The target was the bacterial FAD assembly factor SdhE.

Target sequence: MNDLETDARRTLWRSRRGLLELDLLLPPFTRARYQLLDAAERAAYRALLEREDTEIWSWLQHRTTPDAPELLSIVEAILRFNTCAAQHAELN

Starting nanobody: QVQLQESGGGLVQAGGSLRLSCAASGSTYPLILMGWYRQAPGKQREFVAISGVDGTRYAGSVKGRFTISRDNAKNTVYLQMNSLEPEDTAVYYCNVWDLYGSYWGQGTQVTVSA

Predicted starting complex, target first:
């Protein structure tokens, strides 16, 4: 197993959250998109996962905005992924 | 503005089944999370089941007896409730979430008689 695969498996585990909404939004993004991210984006996602559940959830709900552009970018990627998945399911 | 229409509640004997439906209309964005909560008299509203685009979760008290499903073409979420017990008696609320907000139904009464 290479370093990226090991990193992805660990990151998937850390994307499991106690807050129900996050547990439904973060692991699917991690499974589908994490290994396709570049190194800077992966680092930003790992940094996002270090934050408290309520803070992450407030970003995803547009109640607050992350204080760093790389965190904002990854929040938007999470939202785009889940919106696209929902839209694809509607069309099928 | 998203509007929710719930149906399927009623009175049933213990051991029976009911199927709840909740149809969402007026949504501009895909519905990402859809779920069910319930509130019995004198108690706090409690989680029952939720469906994301890729996964479902259940409260421990209903797991194995209740099944959530969704029809994305109709923007409708269902709750199949089997092996009903008197403790399942409550008002059941539909909750859906899109990119910009969450929306609640008016609730439907489910009453399970002994």
């Amino acid at each position: 197993m290479n370093d990226l695969e090991t990193d992805a498996r660990r990151t998937l585990w850390r994307s499991r959250r106690g807050l129900l909404e996050l547990d439904l939004l973060l692991p699917p993004f991690t499974r589908a998109r994490y290994q396709l991210l570049d190194a800077a984006e992966r680092a930003a996602y790992r940094a996002l996962l270090e934050r408290e559940d309520t803070e992450i959830w407030s970003w995803l709900q547009h109640r607050t905005t992350p204080d760093a552009p790389e965190l904002l970018s990854i929040v938007e990627a999470i939202l785009r992924f889940n919106t696209c998945a929902a839209q694809h399911a509607e069309l099928n | 503005q998203v509007q929710l229409q719930e149906s399927g509640g009623g009175l049933v004997q213990a051991g029976g089944s009911l199927r709840l439906s909740c149809a969402a209309s007026g949504s501009t964005y895909p519905l990402i999370l859809m779920g069910w909560y319930r509130q019995a008299p004198g108690k706090q509203r409690e989680f029952v089941a939720i469906s994301g685009v890729d996964g479902t979760r259940y409260a421990g008290s209903v797991k194995g007896r209740f099944t959530i499903s969704r029809d994305n073409a109709k923007n409708t979420v269902y709750l199949q409730m089997n092996s009903l017990e008197p403790e399942d008696t409550a008002v059941y609320y539909c909750n859906v979430w899109d990119l910009y907000g969450s929306y609640w139904g008016q609730g439907t009464q489910v009453t399970v008689s002994a």

Every structure and binding outcome here was predicted by computation, and none was measured.

The first step made p.Arg57Lys in the nanobody's CDR2 (numbering is sequential along each chain). Predicted affinity was about unchanged, so the starting design remained the parent, the best design so far. Like arginine, lysine lay against target Leu20 and Leu24 and formed a salt bridge with Asp23, although its positive charge sat near target Arg16.

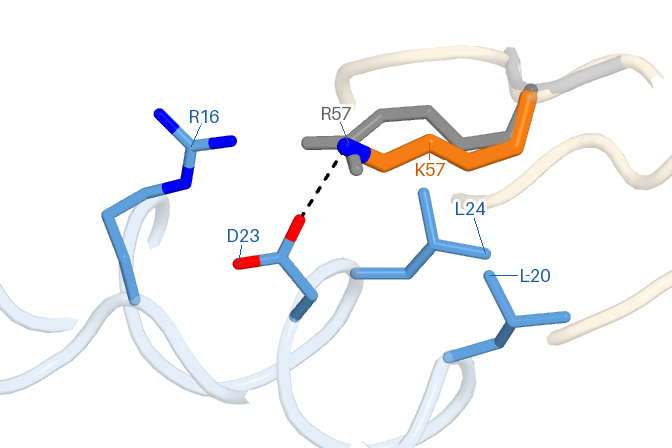
The p.Arg57Lys site, with the old side chain gray, the new one orange, and target Arg16, Leu20, Asp23 and Leu24 blue. Throughout, dashed lines are the polar contacts of just the one model drawn; only those that persist from model to model count as bonds in the text.

In CDR1, p.Leu33Tyr was expected to hurt and was dropped. Leucine had rested against target Glu21 and Leu24, whereas the variant could not be placed reliably on SdhE. The aromatic ring may have been too bulky for the space.

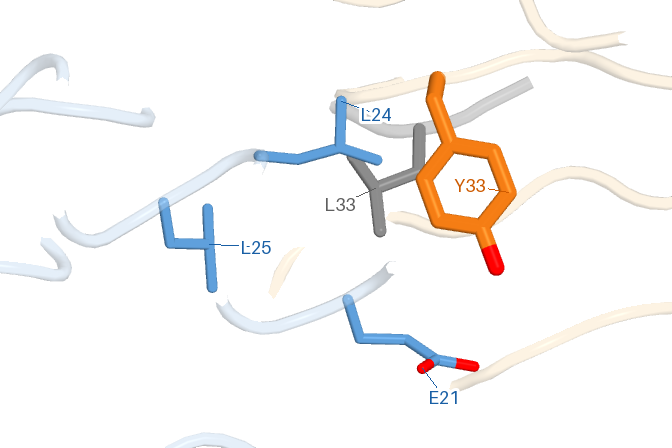
The p.Leu33Tyr site beside target Glu21, Leu24 and Leu25.

The substitution p.Arg57Pro was predicted to be severely damaging. Arginine's contacts with target Leu20, Asp23 and Leu24 gave way to an uncertain binding arrangement. Proline restricts the backbone and lacks an amide hydrogen, so it may have distorted this end of CDR2. The parent stood.

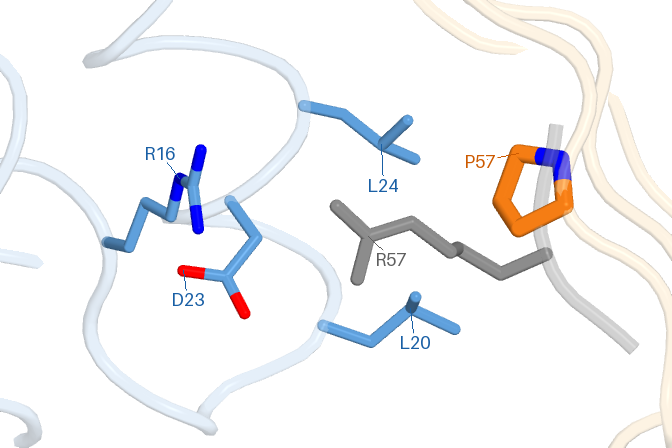
The p.Arg57Pro site with target Arg16, Leu20, Asp23 and Leu24.

Pairing p.Leu33Val in CDR1 with p.Thr56Tyr in CDR2 gave much lower predicted affinity, and neither was kept. Binder Leu33 had met target Glu21 and Leu24, while Thr56 only grazed the latter. No dependable complex emerged, and this step could not separate the cost of shrinking one side chain from that of enlarging the other.

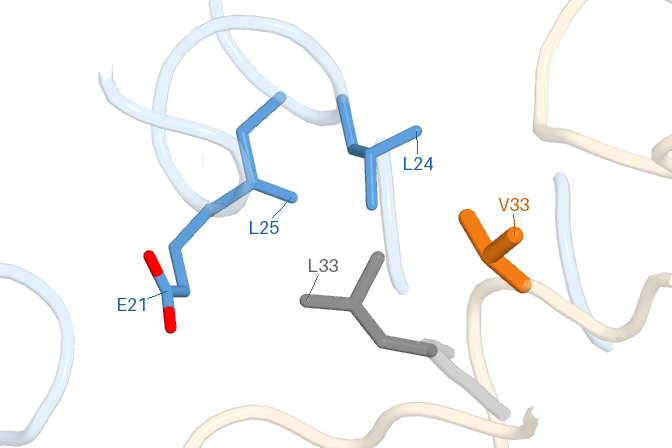
The p.Leu33Val site facing target Glu21, Leu24 and Leu25.

Two CDR2 substitutions, p.Asp54Met and p.Gly55Phe, were together expected to hurt badly and were discarded. Binder Asp54 had formed a salt bridge with target Arg31, and Gly55 had brushed target Leu24. The variant had no convincing placement. Lost charge, added bulk or reduced loop flexibility could each have contributed.

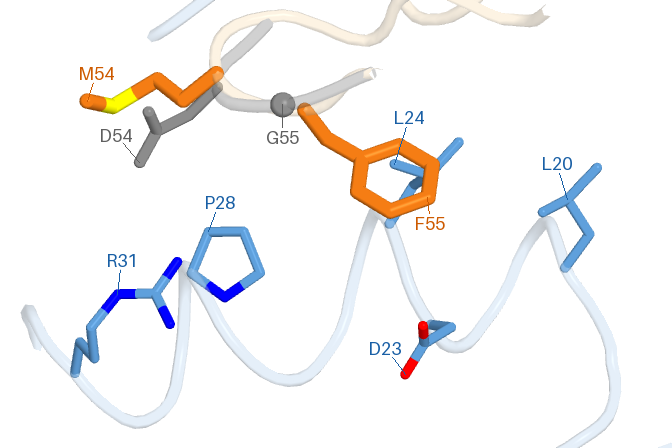
The p.Asp54Met and p.Gly55Phe variant laid onto the parent's pose, with target Leu20, Asp23, Leu24, Pro28 and Arg31.

With p.Arg57Ile, predicted affinity was higher, and the variant became the parent. Isoleucine gave up the salt bridge to target Asp23 but stayed against Leu20 and Leu24. This suggested that covering the two leucines with hydrocarbon, as the stems of arginine and lysine also did, mattered more here than charge.

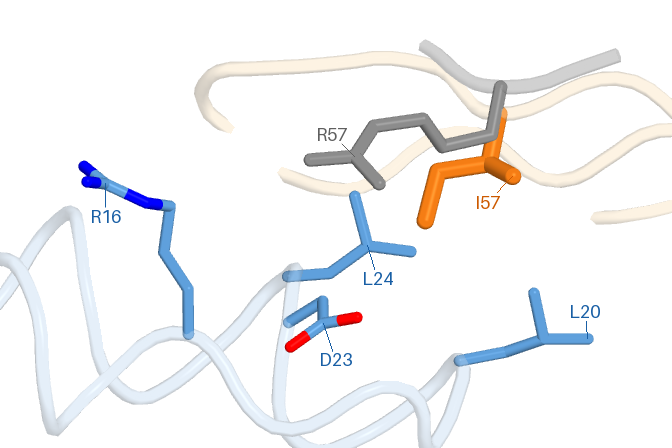
The p.Arg57Ile site near target Arg16, Leu20, Asp23 and Leu24.

In CDR3, p.Tyr100Asp was predicted to be strongly advantageous and was carried forward. Tyrosine had leaned on target His62, while aspartate made no persistent contact with SdhE. The contacts did not explain the gain, though a small, charged residue may have suited the loop's shape or exposure to water.

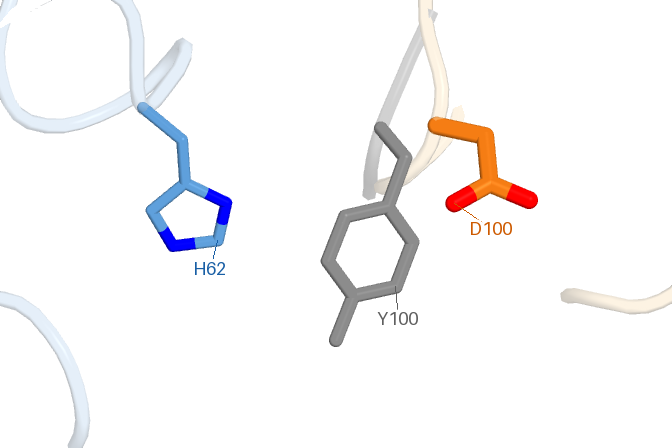
The p.Tyr100Asp site and target His62.

Next door, p.Leu99Ile was predicted to be tolerated, without a gain, so the parent was retained. Leucine had sat against target Leu79, and isoleucine only skimmed His62, Leu79 and Thr83. Moving the side chain's branch apparently traded firm contact for lighter, more scattered contact.

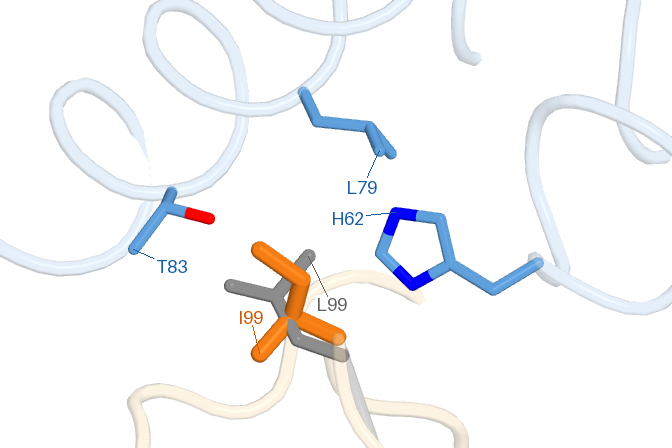
The p.Leu99Ile site among target His62, Leu79 and Thr83.

Also in CDR3, p.Trp97Leu was expected to help and joined the parent. Tryptophan had contacted target Leu25, Trp57 and Gln61, and leucine kept the latter two. Elsewhere, binder Pro30 reached target Glu90, binder Leu33 met target Trp57, and framework Tyr37 hydrogen-bonded to target Glu21, while binder Asp54 left target Pro28. The smaller side chain may have let the surfaces settle together more closely.

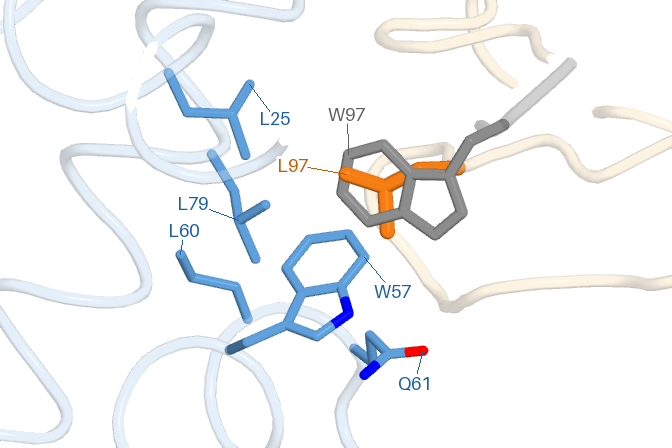
The p.Trp97Leu site with target Leu25, Trp57, Leu60, Gln61 and Leu79.

Predicted affinity was far lower after p.Gly101Arg in CDR3, which was rejected. Glycine had lightly touched target Gln61 and His62. Both the new arginine and binder Asp98 gained backbone hydrogen bonds to His62, but binder Ser102 lost its hydrogen bond to Gln61, and binder Pro30 and Leu33 parted from target Glu90 and Glu21, respectively. Fitting a long side chain here probably shifted the wider interface.

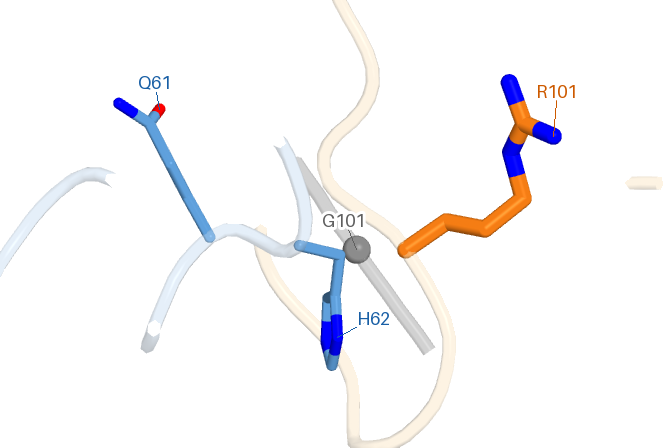
The p.Gly101Arg site beside target Gln61 and His62.

The next step combined p.Ile57Arg with p.Leu99Ile. The pair was predicted to be advantageous, and both were adopted. Binder Arg57 recovered the salt bridge to target Asp23 while still covering Leu20 and Leu24. Binder Ile99 kept what leucine had in this parent: a backbone hydrogen bond to target His62 and packing against Leu79 and Arg80. Neither residue had been favored in earlier single comparisons, so the gain may have depended on their pairing or on the altered CDR3, and neither could be credited alone.

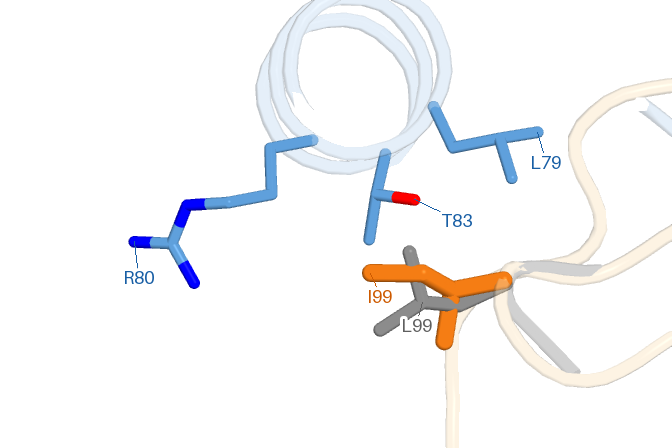
The p.Leu99Ile site with target Leu79, Arg80 and Thr83.

On this parent, p.Ile99Tyr left predicted affinity about level and was not adopted. Tyrosine preserved the hydrogen bond to target His62 and the contacts with Leu79 and Arg80. A backbone bond needs no particular side chain, and there appeared to be room for a ring.

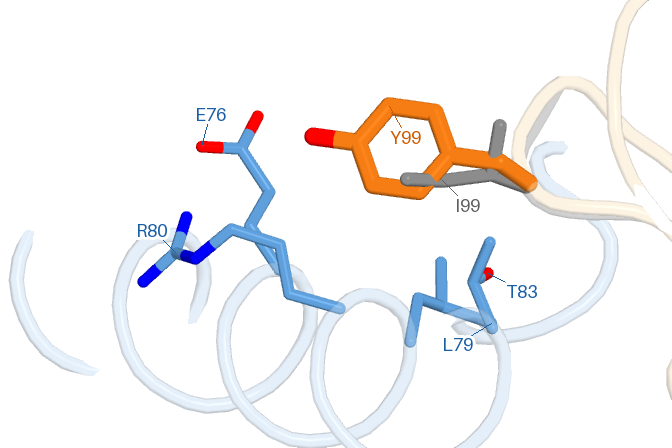
The p.Ile99Tyr site near target Glu76, Leu79, Arg80 and Thr83.

Together, p.Leu33Val and p.Arg57Gly were expected to hurt and were set aside. Binder Leu33 had spanned target Glu21, Leu24, Leu25 and Trp57, but valine reached only Leu25. Glycine lost the salt bridge to target Asp23 and the contact with Leu24, and scarcely met Leu20. Binder Ile32, Asn72 and Ser102 also lost their respective interactions with target Thr83, Glu90 and Gln61. Either shortened side chain might have been responsible.

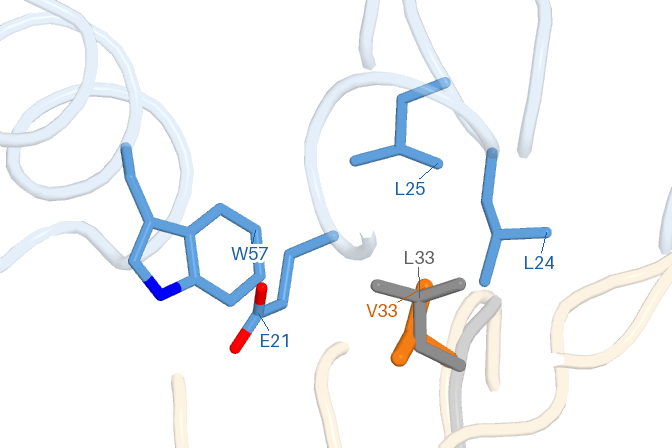
The p.Leu33Val site with target Glu21, Leu24, Leu25 and Trp57.

Made alone, p.Leu33Val also lowered predicted affinity, leaving the parent in place. Valine again retained only target Leu25, and binder Ile32 again lost target Thr83. This substitution was therefore enough to do harm. With tyrosine also disfavored, the site appeared to need leucine's reach without extra bulk.

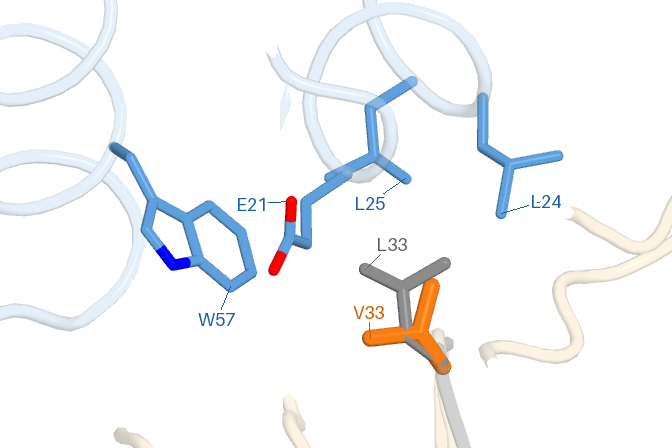
The single p.Leu33Val substitution beside target Glu21, Leu24, Leu25 and Trp57.

The substitution p.Ile99Met was predicted to be tolerated but no improvement, so isoleucine stayed. Methionine held the backbone hydrogen bond to target His62 and the contact with Arg80, though it no longer rested on Leu79. This position seemed to accept sizeable side chains of several shapes.

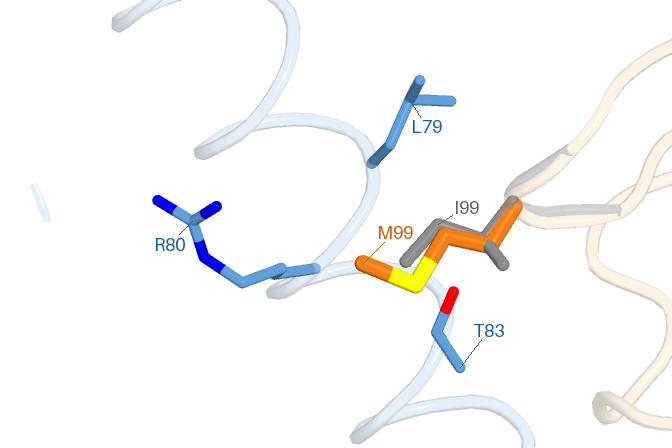
The p.Ile99Met site facing target Leu79, Arg80 and Thr83.

Back in CDR2, p.Gly55Pro was predicted to be highly damaging and was not kept. Both residues merely brushed target Leu24, but nearby binder Arg57 lost its salt bridge to target Asp23. Since that bridge had been dispensable earlier, the likelier cause was a loop conformation that glycine allowed and proline strained.

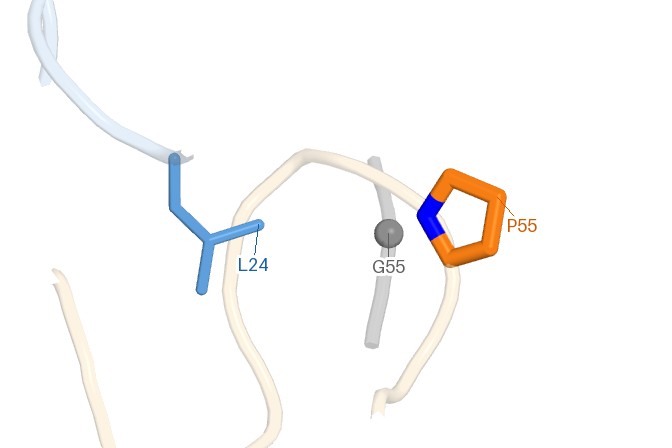
The p.Gly55Pro site and target Leu24.

Combining p.Leu33Pro with p.Ile99Val made predicted affinity much lower, and the parent was unchanged. The nanobody adopted a different pose. Its residue 33 left the patch around target Leu24 and Trp57 for Ala32, while residue 99 exchanged target His62, Leu79 and Arg80 for a backbone hydrogen bond to Arg16 and contact with Arg31. Proline was a plausible cause, given the sensitivity of position 33, but neither substitution was tested alone.

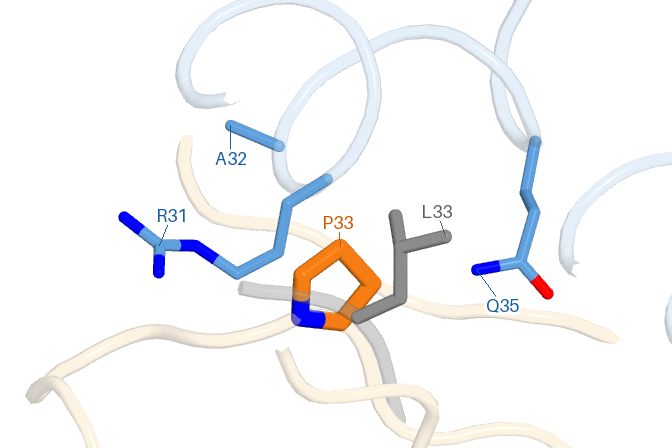
The p.Leu33Pro site, with the old binder laid onto the new pose, near target Arg31, Ala32 and Gln35.

In CDR3, p.Leu97Ile was expected to hurt, so leucine was retained. Isoleucine still met target Trp57 and Gln61. Framework Phe47 gained contact with target Glu21, and binder Asp98 and Gly101 gained backbone hydrogen bonds to target His62. However, binder Ile32, Leu33 and Asn72 lost target Thr83, Glu21 and Glu90, respectively. Branching nearer the backbone may have shifted the nanobody, costing more than the new contacts supplied.

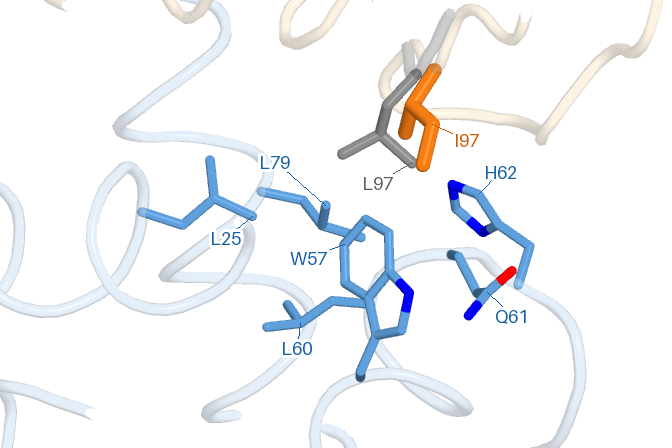
The p.Leu97Ile site with target Leu25, Trp57, Leu60, Gln61, His62 and Leu79.

With p.Ile32Val in CDR1, predicted affinity was far lower, and the variant was rejected. Isoleucine had contacted target Asn82 and Thr83, whereas valine reached only Asn82, and binder Ile99 also lost target Leu79. Removing a single methylene group apparently loosened both CDR1 and CDR3 along this target helix.

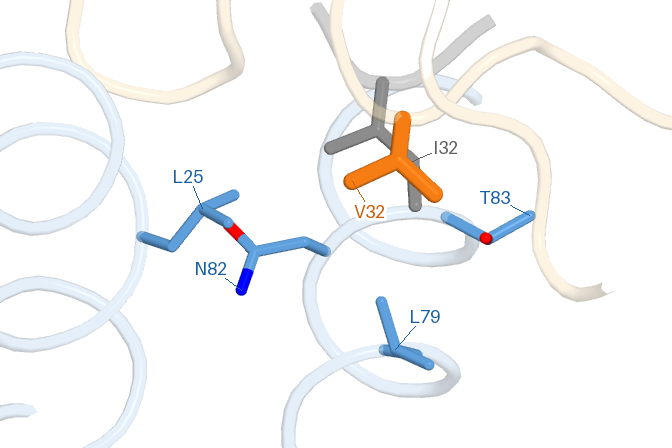
The p.Ile32Val site among target Leu25, Leu79, Asn82 and Thr83.

The best design overall carried p.Trp97Leu, p.Leu99Ile and p.Tyr100Asp, with position 57 back at its original arginine. Its predicted affinity was far higher than that of the starting nanobody, and its interface was modelled with confidence.

Final nanobody: QVQLQESGGGLVQAGGSLRLSCAASGSTYPLILMGWYRQAPGKQREFVAISGVDGTRYAGSVKGRFTISRDNAKNTVYLQMNSLEPEDTAVYYCNVLDIDGSYWGQGTQVTVSA

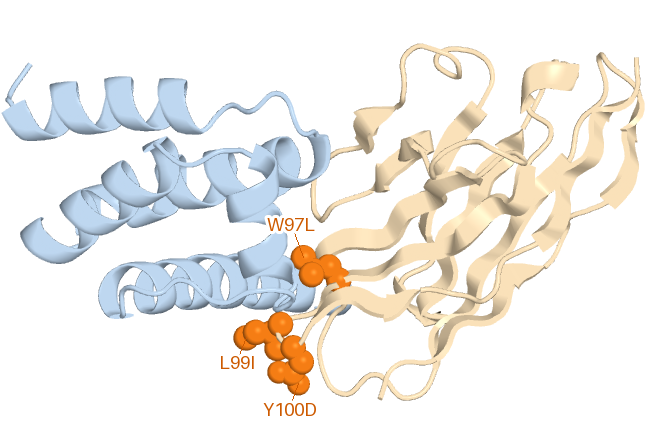
The final complex, with SdhE pale blue, the nanobody pale orange, and side chains that differ from the start as orange spheres.

The predictions favored a binder that met SdhE's helices with closely fitted aliphatic side chains. These were Ile32 against target Asn82 and Thr83, Leu33 across target Glu21, Leu24, Leu25 and Trp57, and Leu97 against target Trp57 and Gln61. Binder position 57 suited a side chain able to cover target Leu20 and Leu24, with arginine adding a salt bridge to Asp23. Position 99 was more permissive, accepting leucine, isoleucine, methionine or tyrosine while its backbone bonded to target His62. Position 100 strongly favored aspartate over tyrosine, despite making no lasting contact.

Around this core lay contacts that were never varied. Binder Pro30, Val53 and Asn72 lined the target helix from Thr83 to Glu90, and binder Phe47 and Ile50 covered target Leu20, Glu21 and Leu24. Binder Tyr37 and Ser102 hydrogen-bonded to target Glu21 and Gln61, respectively.

The predictions disfavored shortening binder Ile32 or Leu33, placing tyrosine at 33, using tryptophan or isoleucine at 97, introducing proline at 55 or 57, and replacing Gly101 with arginine. They also argued against gaining extra hydrogen bonds to target His62 at the expense of packing across the rest of the interface.